A tyrosine on one of the target's helices lay in the middle of the modeled binding site, with leucine and isoleucine side chains nearby and charged residues around them. The target was an Activator of Hsp90 ATPase homolog 1-like protein from Salinicoccus, possibly a single domain of it, and the binder was a helical minibinder of 68 residues.

Target sequence: MTERIDEANLMISAPQETLYQAFLKEEAFKSWFTPNDMTSEIESFDPTEGGTFVVNLFYDDEEATGKTAGNTDRFTGTFKVLNPYNRVVFDIDFDTEDEQYKAVMEQEWTLIDQGNETEVNVVCRNVPDGVDQTEHERALILNLYRLADYVGATE

Starting binder: MKISESVEKNLKLILQAFLMEADYKDKTLTYEELDKMSLEELKELLKKRSKKAYKIFKKQYDAYMKKQ

In silico complex, binder last:
């Protein structure tokens, strides 16, 4: 049976190491991972293999229905793989009793050195049924855009 | 210009997402409108709306063309 894959990629003008570090620094992660129509709060952030992080995303639209409660998406991530400087894998587990969001999603980020640029890929597996694939892939493209923007500002 | 349908589709998705991001505060665009635009129309619109976003898109565009 074919499993659903939500994915995106972008060529980013930055070294692998710079991009890799943006996953491991709380303020960097907060900056590029937060969509423009939301604000975020990071409750905890342990960037080690087996370490966890907890994020609250608050929709700017007060009438939006979040995945967990009211206009929010709260989730716990667990870092599974931290391979410098080419691979970051973590799980995303939404804090909800809603069946459509209960699956534990895996995000696999790979960073492939292309000389003056890095190809950044994200592949998401076991995505909850309630998450629309087209909307999710658009969000992944924008995560990549914001990552590119973030690293361009710091150089 | 020799662009596969798959590559064209991916480039349009990126342009549409970048345009909606650039337009977030003004809210003058919709995905419905953008779905009707050609690749060249989307490129020109992004270039007018955000030089920063267009620069990022151009790197991705060049990467796709290099693989063709």
């Amino acid at each position: 049976m074919t499993e659903r894959i939500d994915e995106a990629n972008l060529m980013i003008s930055a070294p692998q190491e710079t991009l890799y570090q943006a996953f491991l620094k709380e303020e960097a992660f907060k900056s590029w991972f937060t969509p423009n129509d939301m604000t975020s709060e990071i409750e905890s952030f342990d960037p080690t293999e087996g370490g966890t992080f907890v994020v609250n995303l608050f929709y700017d639209d007060e009438e939006a229905t979040g995945k967990t409660a009211g206009n929010t998406d709260r989730f716990t991530g667990t870092f599974k793989v931290l391979n410098p400087y080419n691979r970051v894998v973590f799980d995303i587990d939404f804090d909800t009793e809603d069946e459509q969001y209960k699956a534990v999603m895996e995000q696999e980020w790979t960073l492939i050195d292309q000389g003056n640029e890095t190809e950044v890929n994200v592949v998401c597996r076991n995505v909850p049924d309630g998450v629309d694939q087209t909307e999710h892939e658009r969000a992944l493209i924008l995560n990549l855009y914001r990552l590119a923007d973030y690293v361009g500002a710091t150089e | 210009m020799k662009i596969s349908e798959s590559v064209e589709k991916n480039l349009k998705l990126i342009l549409q997402a970048f345009l909606m991001e650039a337009d977030y505060k003004d809210k003058t665009l919709t995905y419905e409108e953008l779905d009707k635009m050609s690749l060249e129309e989307l490129k020109e619109l992004l270039k007018k709306r955000s030089k920063k976003a267009y620069k990022i898109f151009k790197k991705q565009y060049d990467a796709y063309m290099k693989k063709q």

Every complex described here was a model, and every binding outcome was predicted from those models rather than measured.

The binder met that tyrosine, target Y145, with its first and fourth helices, while its second helix reached target R138. Each mutant carried one or two swaps in the binder and was compared with the template, the best design up to that point.

L13M+E21K, both in helix 1, performed on a par with the template in silico. Methionine rested against target E137 and I141, where leucine had only grazed I141. Lysine stayed beside target N36, L142 and Y145 but gave up glutamate's hydrogen bond to N36 and salt bridge to R146. Either those bonds mattered little or the methionine offset their loss.

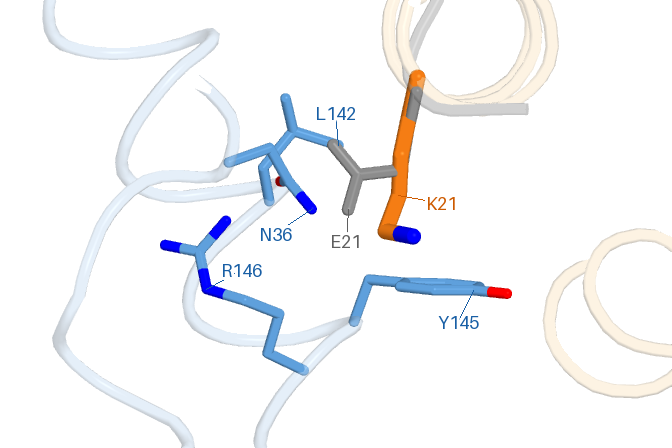
E21K beside target N36, L142, Y145 and R146, with the old side chain gray, the new one orange and target residues blue. The close-ups each come from a single predicted structure, whose polar contacts are dashed; the description keeps to bonds found in a majority of the models.

A17T, also in helix 1, underperformed in silico. Alanine had nestled against target I141 and L142, whereas threonine reached only I141, and binder E21 lost its salt bridge. A polar, beta-branched residue probably suited neither the helix nor this greasy patch.

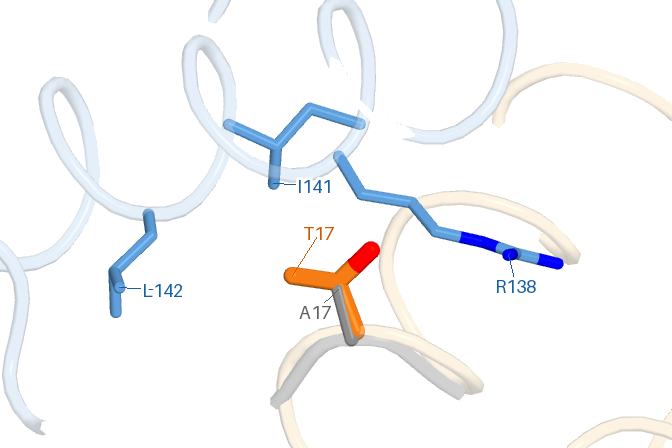
A17T with target R138, I141 and L142.

In helix 2, Y31F underperformed the template. Both rings lay against target R138, so the local contacts did not explain the drop. The missing hydroxyl may have suited this polar edge, and binder K52 and A63 also lost some packing.

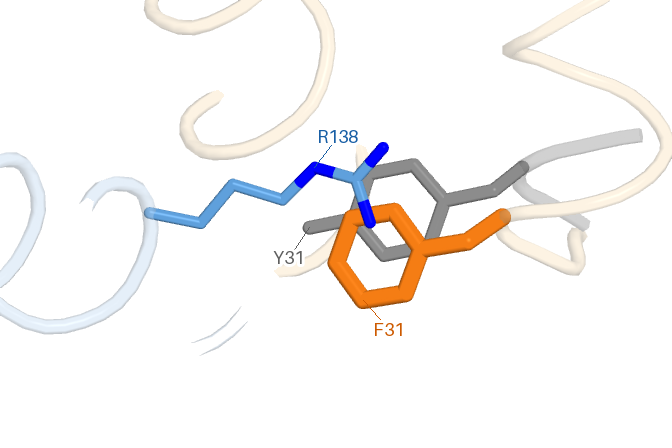
Y31F next to target R138.

F18V, in helix 1, underperformed by a wide margin. Phenylalanine had spanned target L10, I141 and Y145, linking a strand and a helix across one hydrophobic surface. Valine touched only Y145 and presumably left much of that surface uncovered.

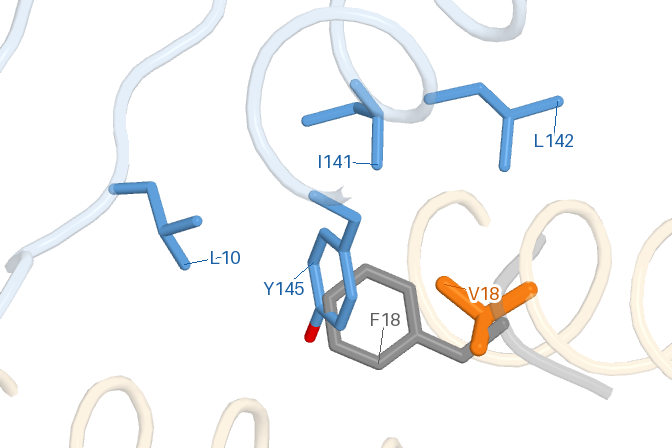
F18V among target L10, I141, L142 and Y145.

With F18W, the mutant also underperformed severely in silico. Tryptophan reached the same three target residues as phenylalanine, but binder E21 came off target Y145 and binder Q60 lost a hydrogen bond to the backbone of target N9. The bulkier ring may have disturbed its neighbors, suggesting that shape counted as well as hydrophobicity.

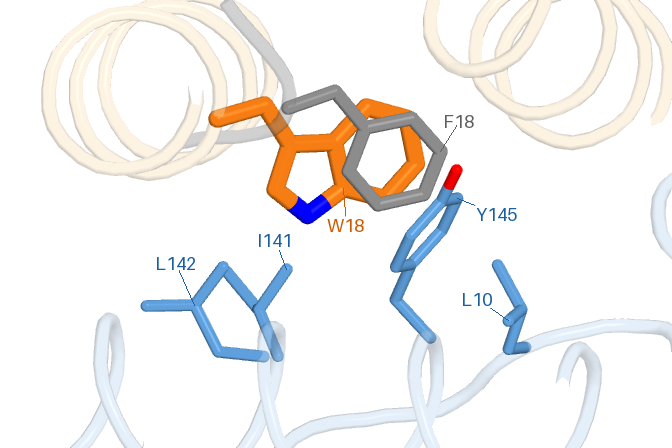
F18W among target L10, I141, L142 and Y145.

L13M+Q60M, in helices 1 and 4, roughly matched the template. Glutamine had hydrogen-bonded to target N9 and M11 along a strand. Its methionine replacement made only nonpolar contacts, with target L10 and Y145, while binder M13 moved toward target R138. The whole binder settled differently, so neither swap could be judged alone.

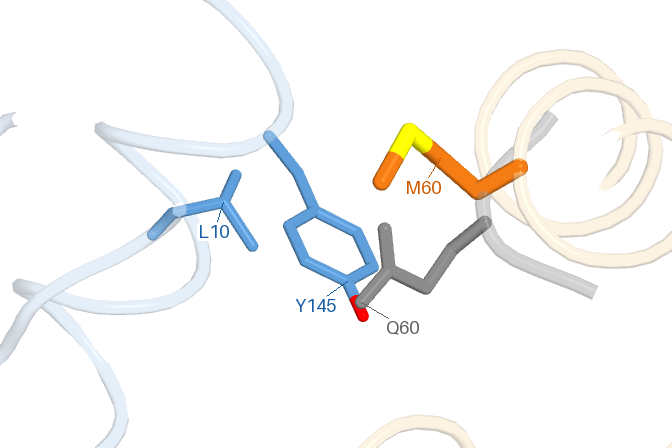
Q60M near target L10 and Y145, with the old binder superimposed on the new pose.

Y24R, in helix 1, outperformed the starting design in silico and became the template. Tyrosine had leaned on target N36 and D37 and hydrogen-bonded to target D60. Arginine lost those contacts and sat near the like charge of target R146, while binder E21 lost its salt bridge. Any benefit therefore seemed indirect: binder Q16 gained a hydrogen bond to target R138, binder A17 met the same arginine, and binder K52 reached target T154.

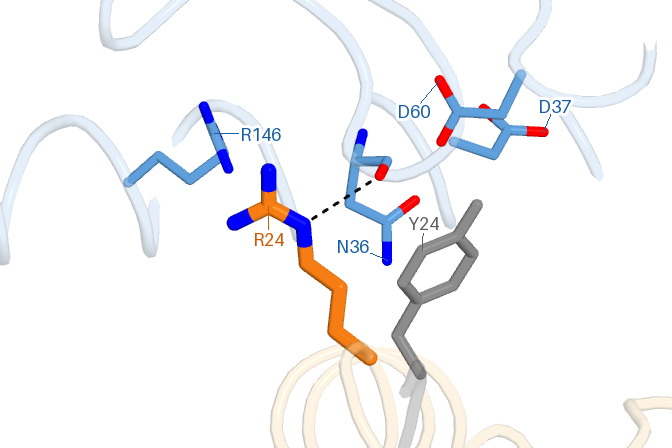
Y24R with target N36, D37, D60 and R146.

Q16D+I56T, in helices 1 and 4, underperformed this new template. Aspartate turned glutamine's hydrogen bond with target R138 into a salt bridge. Threonine, however, touched only target Y145, where isoleucine had also covered L10 and T154. The binder repositioned, taking its F18 off target I141. Lost packing may have outweighed the new charge pair, though the swaps were not tested separately.

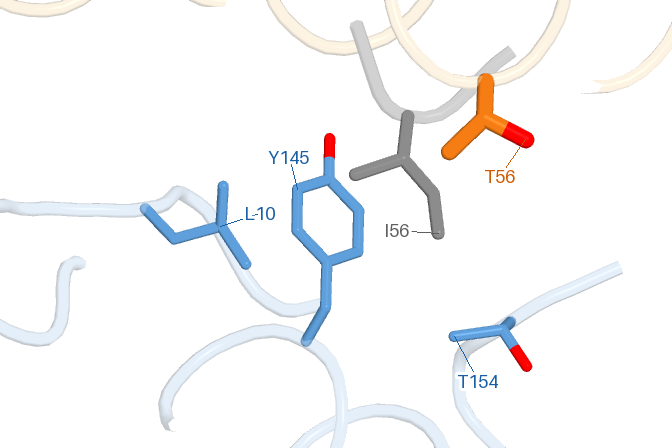
I56T with target L10, Y145 and T154.

Y31R, in helix 2, underperformed in silico. Arginine formed a salt bridge with target E135, but it replaced a ring lying against target R138 with a nearby like charge. Taken with Y31F, this suggested a preference for tyrosine's combination of ring and hydroxyl.

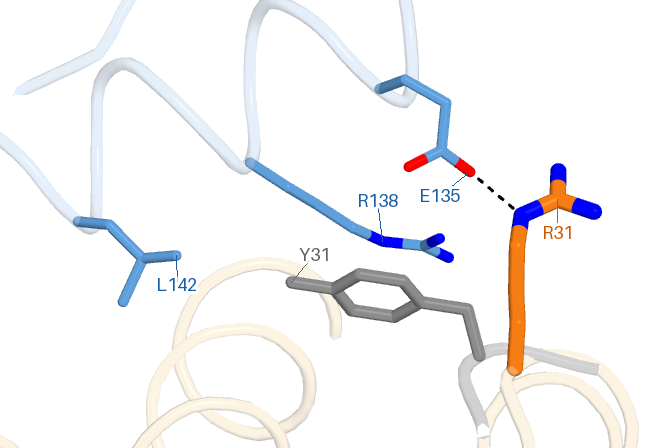
Y31R near target E135, R138 and L142.

A17L+K59M, in helices 1 and 4, neither outperformed nor underperformed the template. Leucine kept alanine's contacts with target R138, I141 and L142. Methionine abandoned lysine's hydrogen bond to target S13 and salt bridge to target E117, touching target E155 instead. The binder adopted a different placement, with new polar contacts from helix 1 that may have compensated. Size alone thus seemed an unlikely reason for the earlier A17T result.

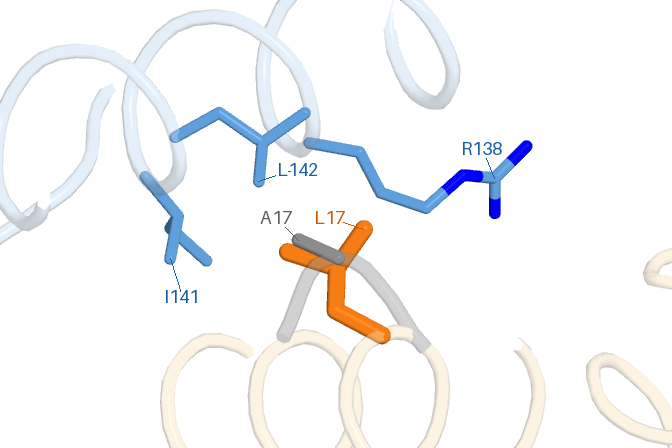
A17L with target R138, I141 and L142.

Y64K, in helix 4, outperformed the template in silico and was carried forward with Y24R. Both side chains merely brushed target N9, so direct contact offered little explanation. Elsewhere, binder L13, E21 and Q60 gained packing against target R138, L142 and M11, respectively, although Q60 lost its hydrogen bonds to N9. A flexible, charged residue may simply have suited this rim better than a ring.

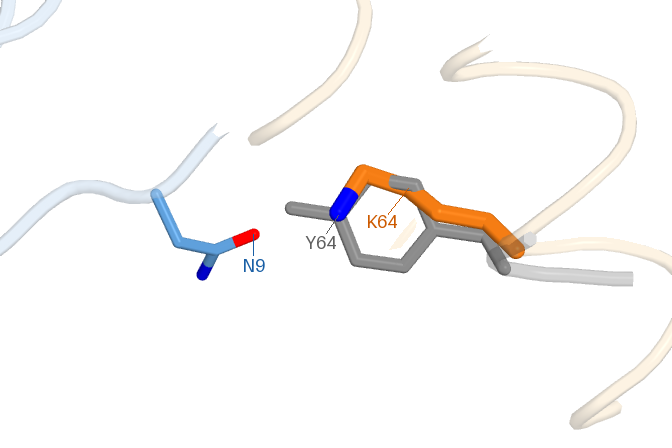
Y64K beside target N9.

The helix 4 swap Q60N underperformed. Asparagine preserved glutamine's contacts with target L10 and M11, including the hydrogen bond to the M11 backbone, leaving no obvious cause. Being one carbon shorter, it may have reached the strand less comfortably than glutamine or methionine.

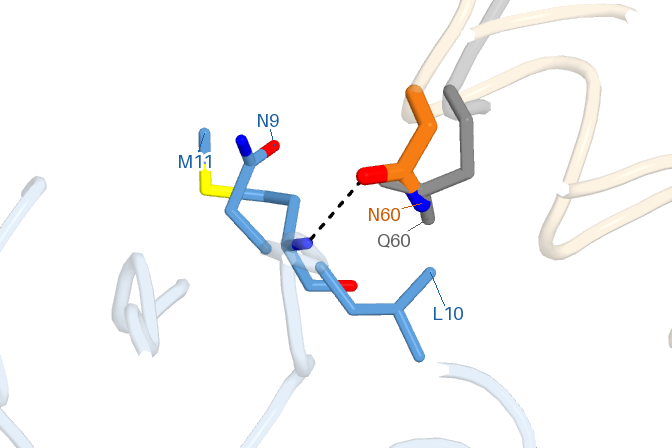
Q60N along target N9, L10 and M11.

I56G, in the same helix, also underperformed in silico. Isoleucine had lain against target Y145 and T154, whereas glycine made no lasting contact, and binder A53 slipped off Y145 too. As with the mutant carrying I56T, a smaller residue probably left the tyrosine less well covered. Glycine also tends to loosen helices.

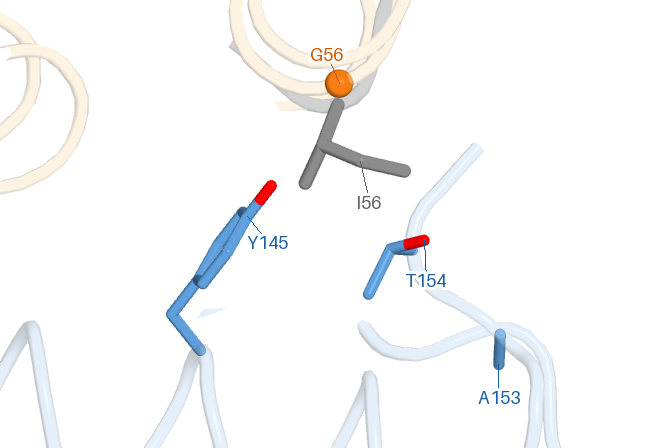
I56G with target Y145, A153 and T154.

D26E, at the end of helix 1, made no appreciable difference. Neither acid engaged the target persistently, and the charge was unchanged. Binder E21 regained a hydrogen bond to target N36, with no evident benefit.

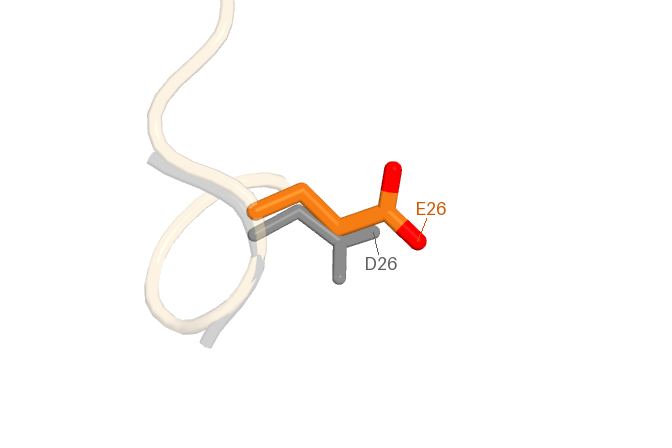
D26E, with no target residue close enough to draw.

D35W+A53N, in helices 2 and 4, outperformed the template in silico, and both swaps were kept. Tryptophan traded aspartate's salt bridge with target R138 for packing against target T134. Asparagine retained alanine's contact with target Y145 and added a hydrogen bond to it. Binder E21 also bonded to Y145, and binder R24 was no longer close to target R146. A tyrosine offers both a greasy ring and a polar hydroxyl, and satisfying both plausibly helped, but neither swap could claim the credit alone.

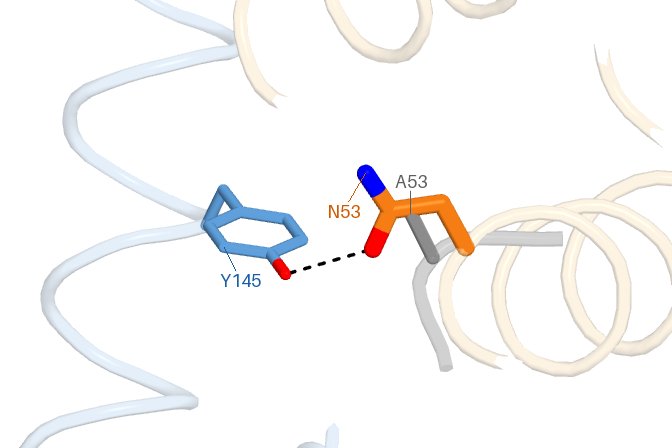
A53N against target Y145.

E21M, in helix 1, ran level with the updated template. Methionine lost glutamate's hydrogen bond to target Y145 but still lay against L142 and Y145 and added contact with target N36. As with the mutant carrying E21K, a long side chain appeared to serve without a negative charge.

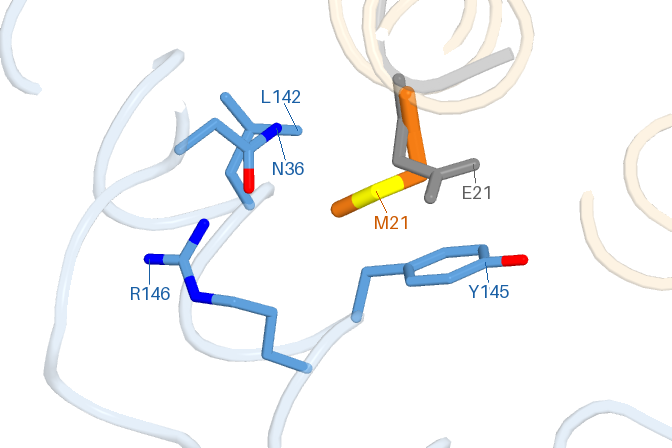
E21M with target N36, L142, Y145 and R146.

For K55Y, in helix 4, performance in silico was essentially unchanged. Lysine had only skimmed target E155, and tyrosine found no stable partner, so there was probably little to lose or gain.

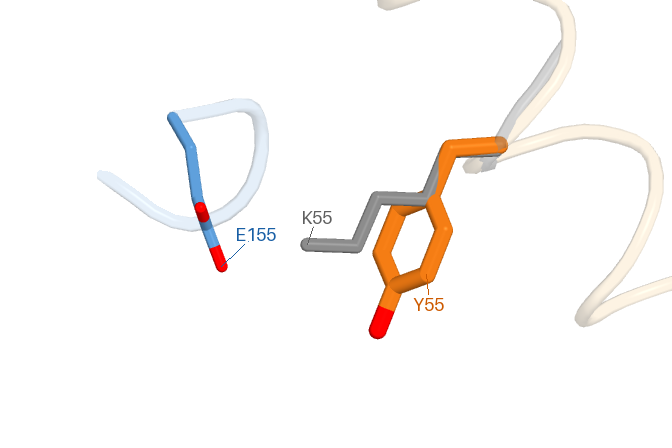
K55Y near target E155.

F18L, in helix 1, underperformed the template. Like valine, leucine held on to target Y145 but lost L10 and I141. With two smaller residues and one larger one all faring worse, phenylalanine seemed the closest fit to this surface.

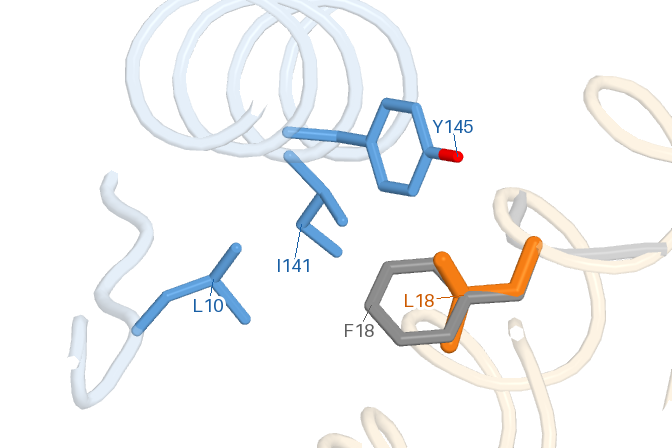
F18L with target L10, I141 and Y145.

The best design overall carried Y24R+D35W+A53N+Y64K. It far outperformed the starting binder in silico, and its interface was modeled with confidence.

Final binder: MKISESVEKNLKLILQAFLMEADRKDKTLTYEELWKMSLEELKELLKKRSKKNYKIFKKQYDAKMKKQ

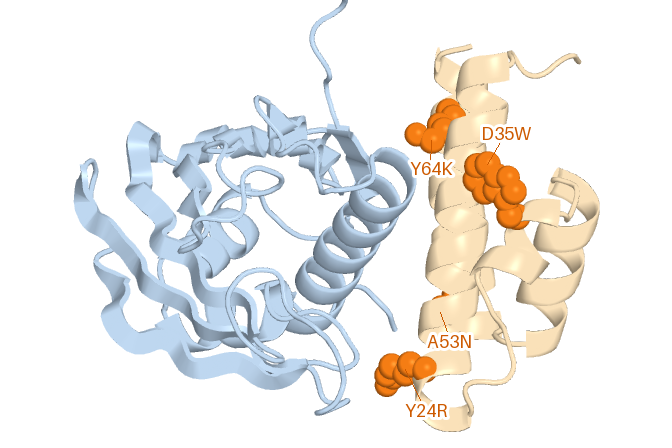
The final complex, with the target pale blue, the binder pale orange and the side chains that differ from the start shown as orange spheres.

The predictions favored a binder that covered the target's hydrophobic patch of L10, I141, L142 and Y145. Binder F18 was its most demanding position, supported by I14 and a nonpolar residue at 17. Target Y145 was best served by hydrophobic bulk at binder 56, a long side chain at 21 and a hydrogen-bonding asparagine at 53, the last tested only together with tryptophan at 35. Around target R138, the preferred design placed Q16 and Y31, and along the target's strand it used Q60.

At the binder's rim, the models preferred arginine at 24 and lysine at 64 to tyrosines, apparently for indirect reasons. Binder K52, K59 and K67 paired with target D149, E117 and E119, and binder K27 with target D37, although none of these bridges was tested alone. The predictions argued against resizing binder F18, shrinking I56, shortening Q60, replacing Y31 or putting threonine at 17, and against assuming that a new salt bridge would repay lost packing.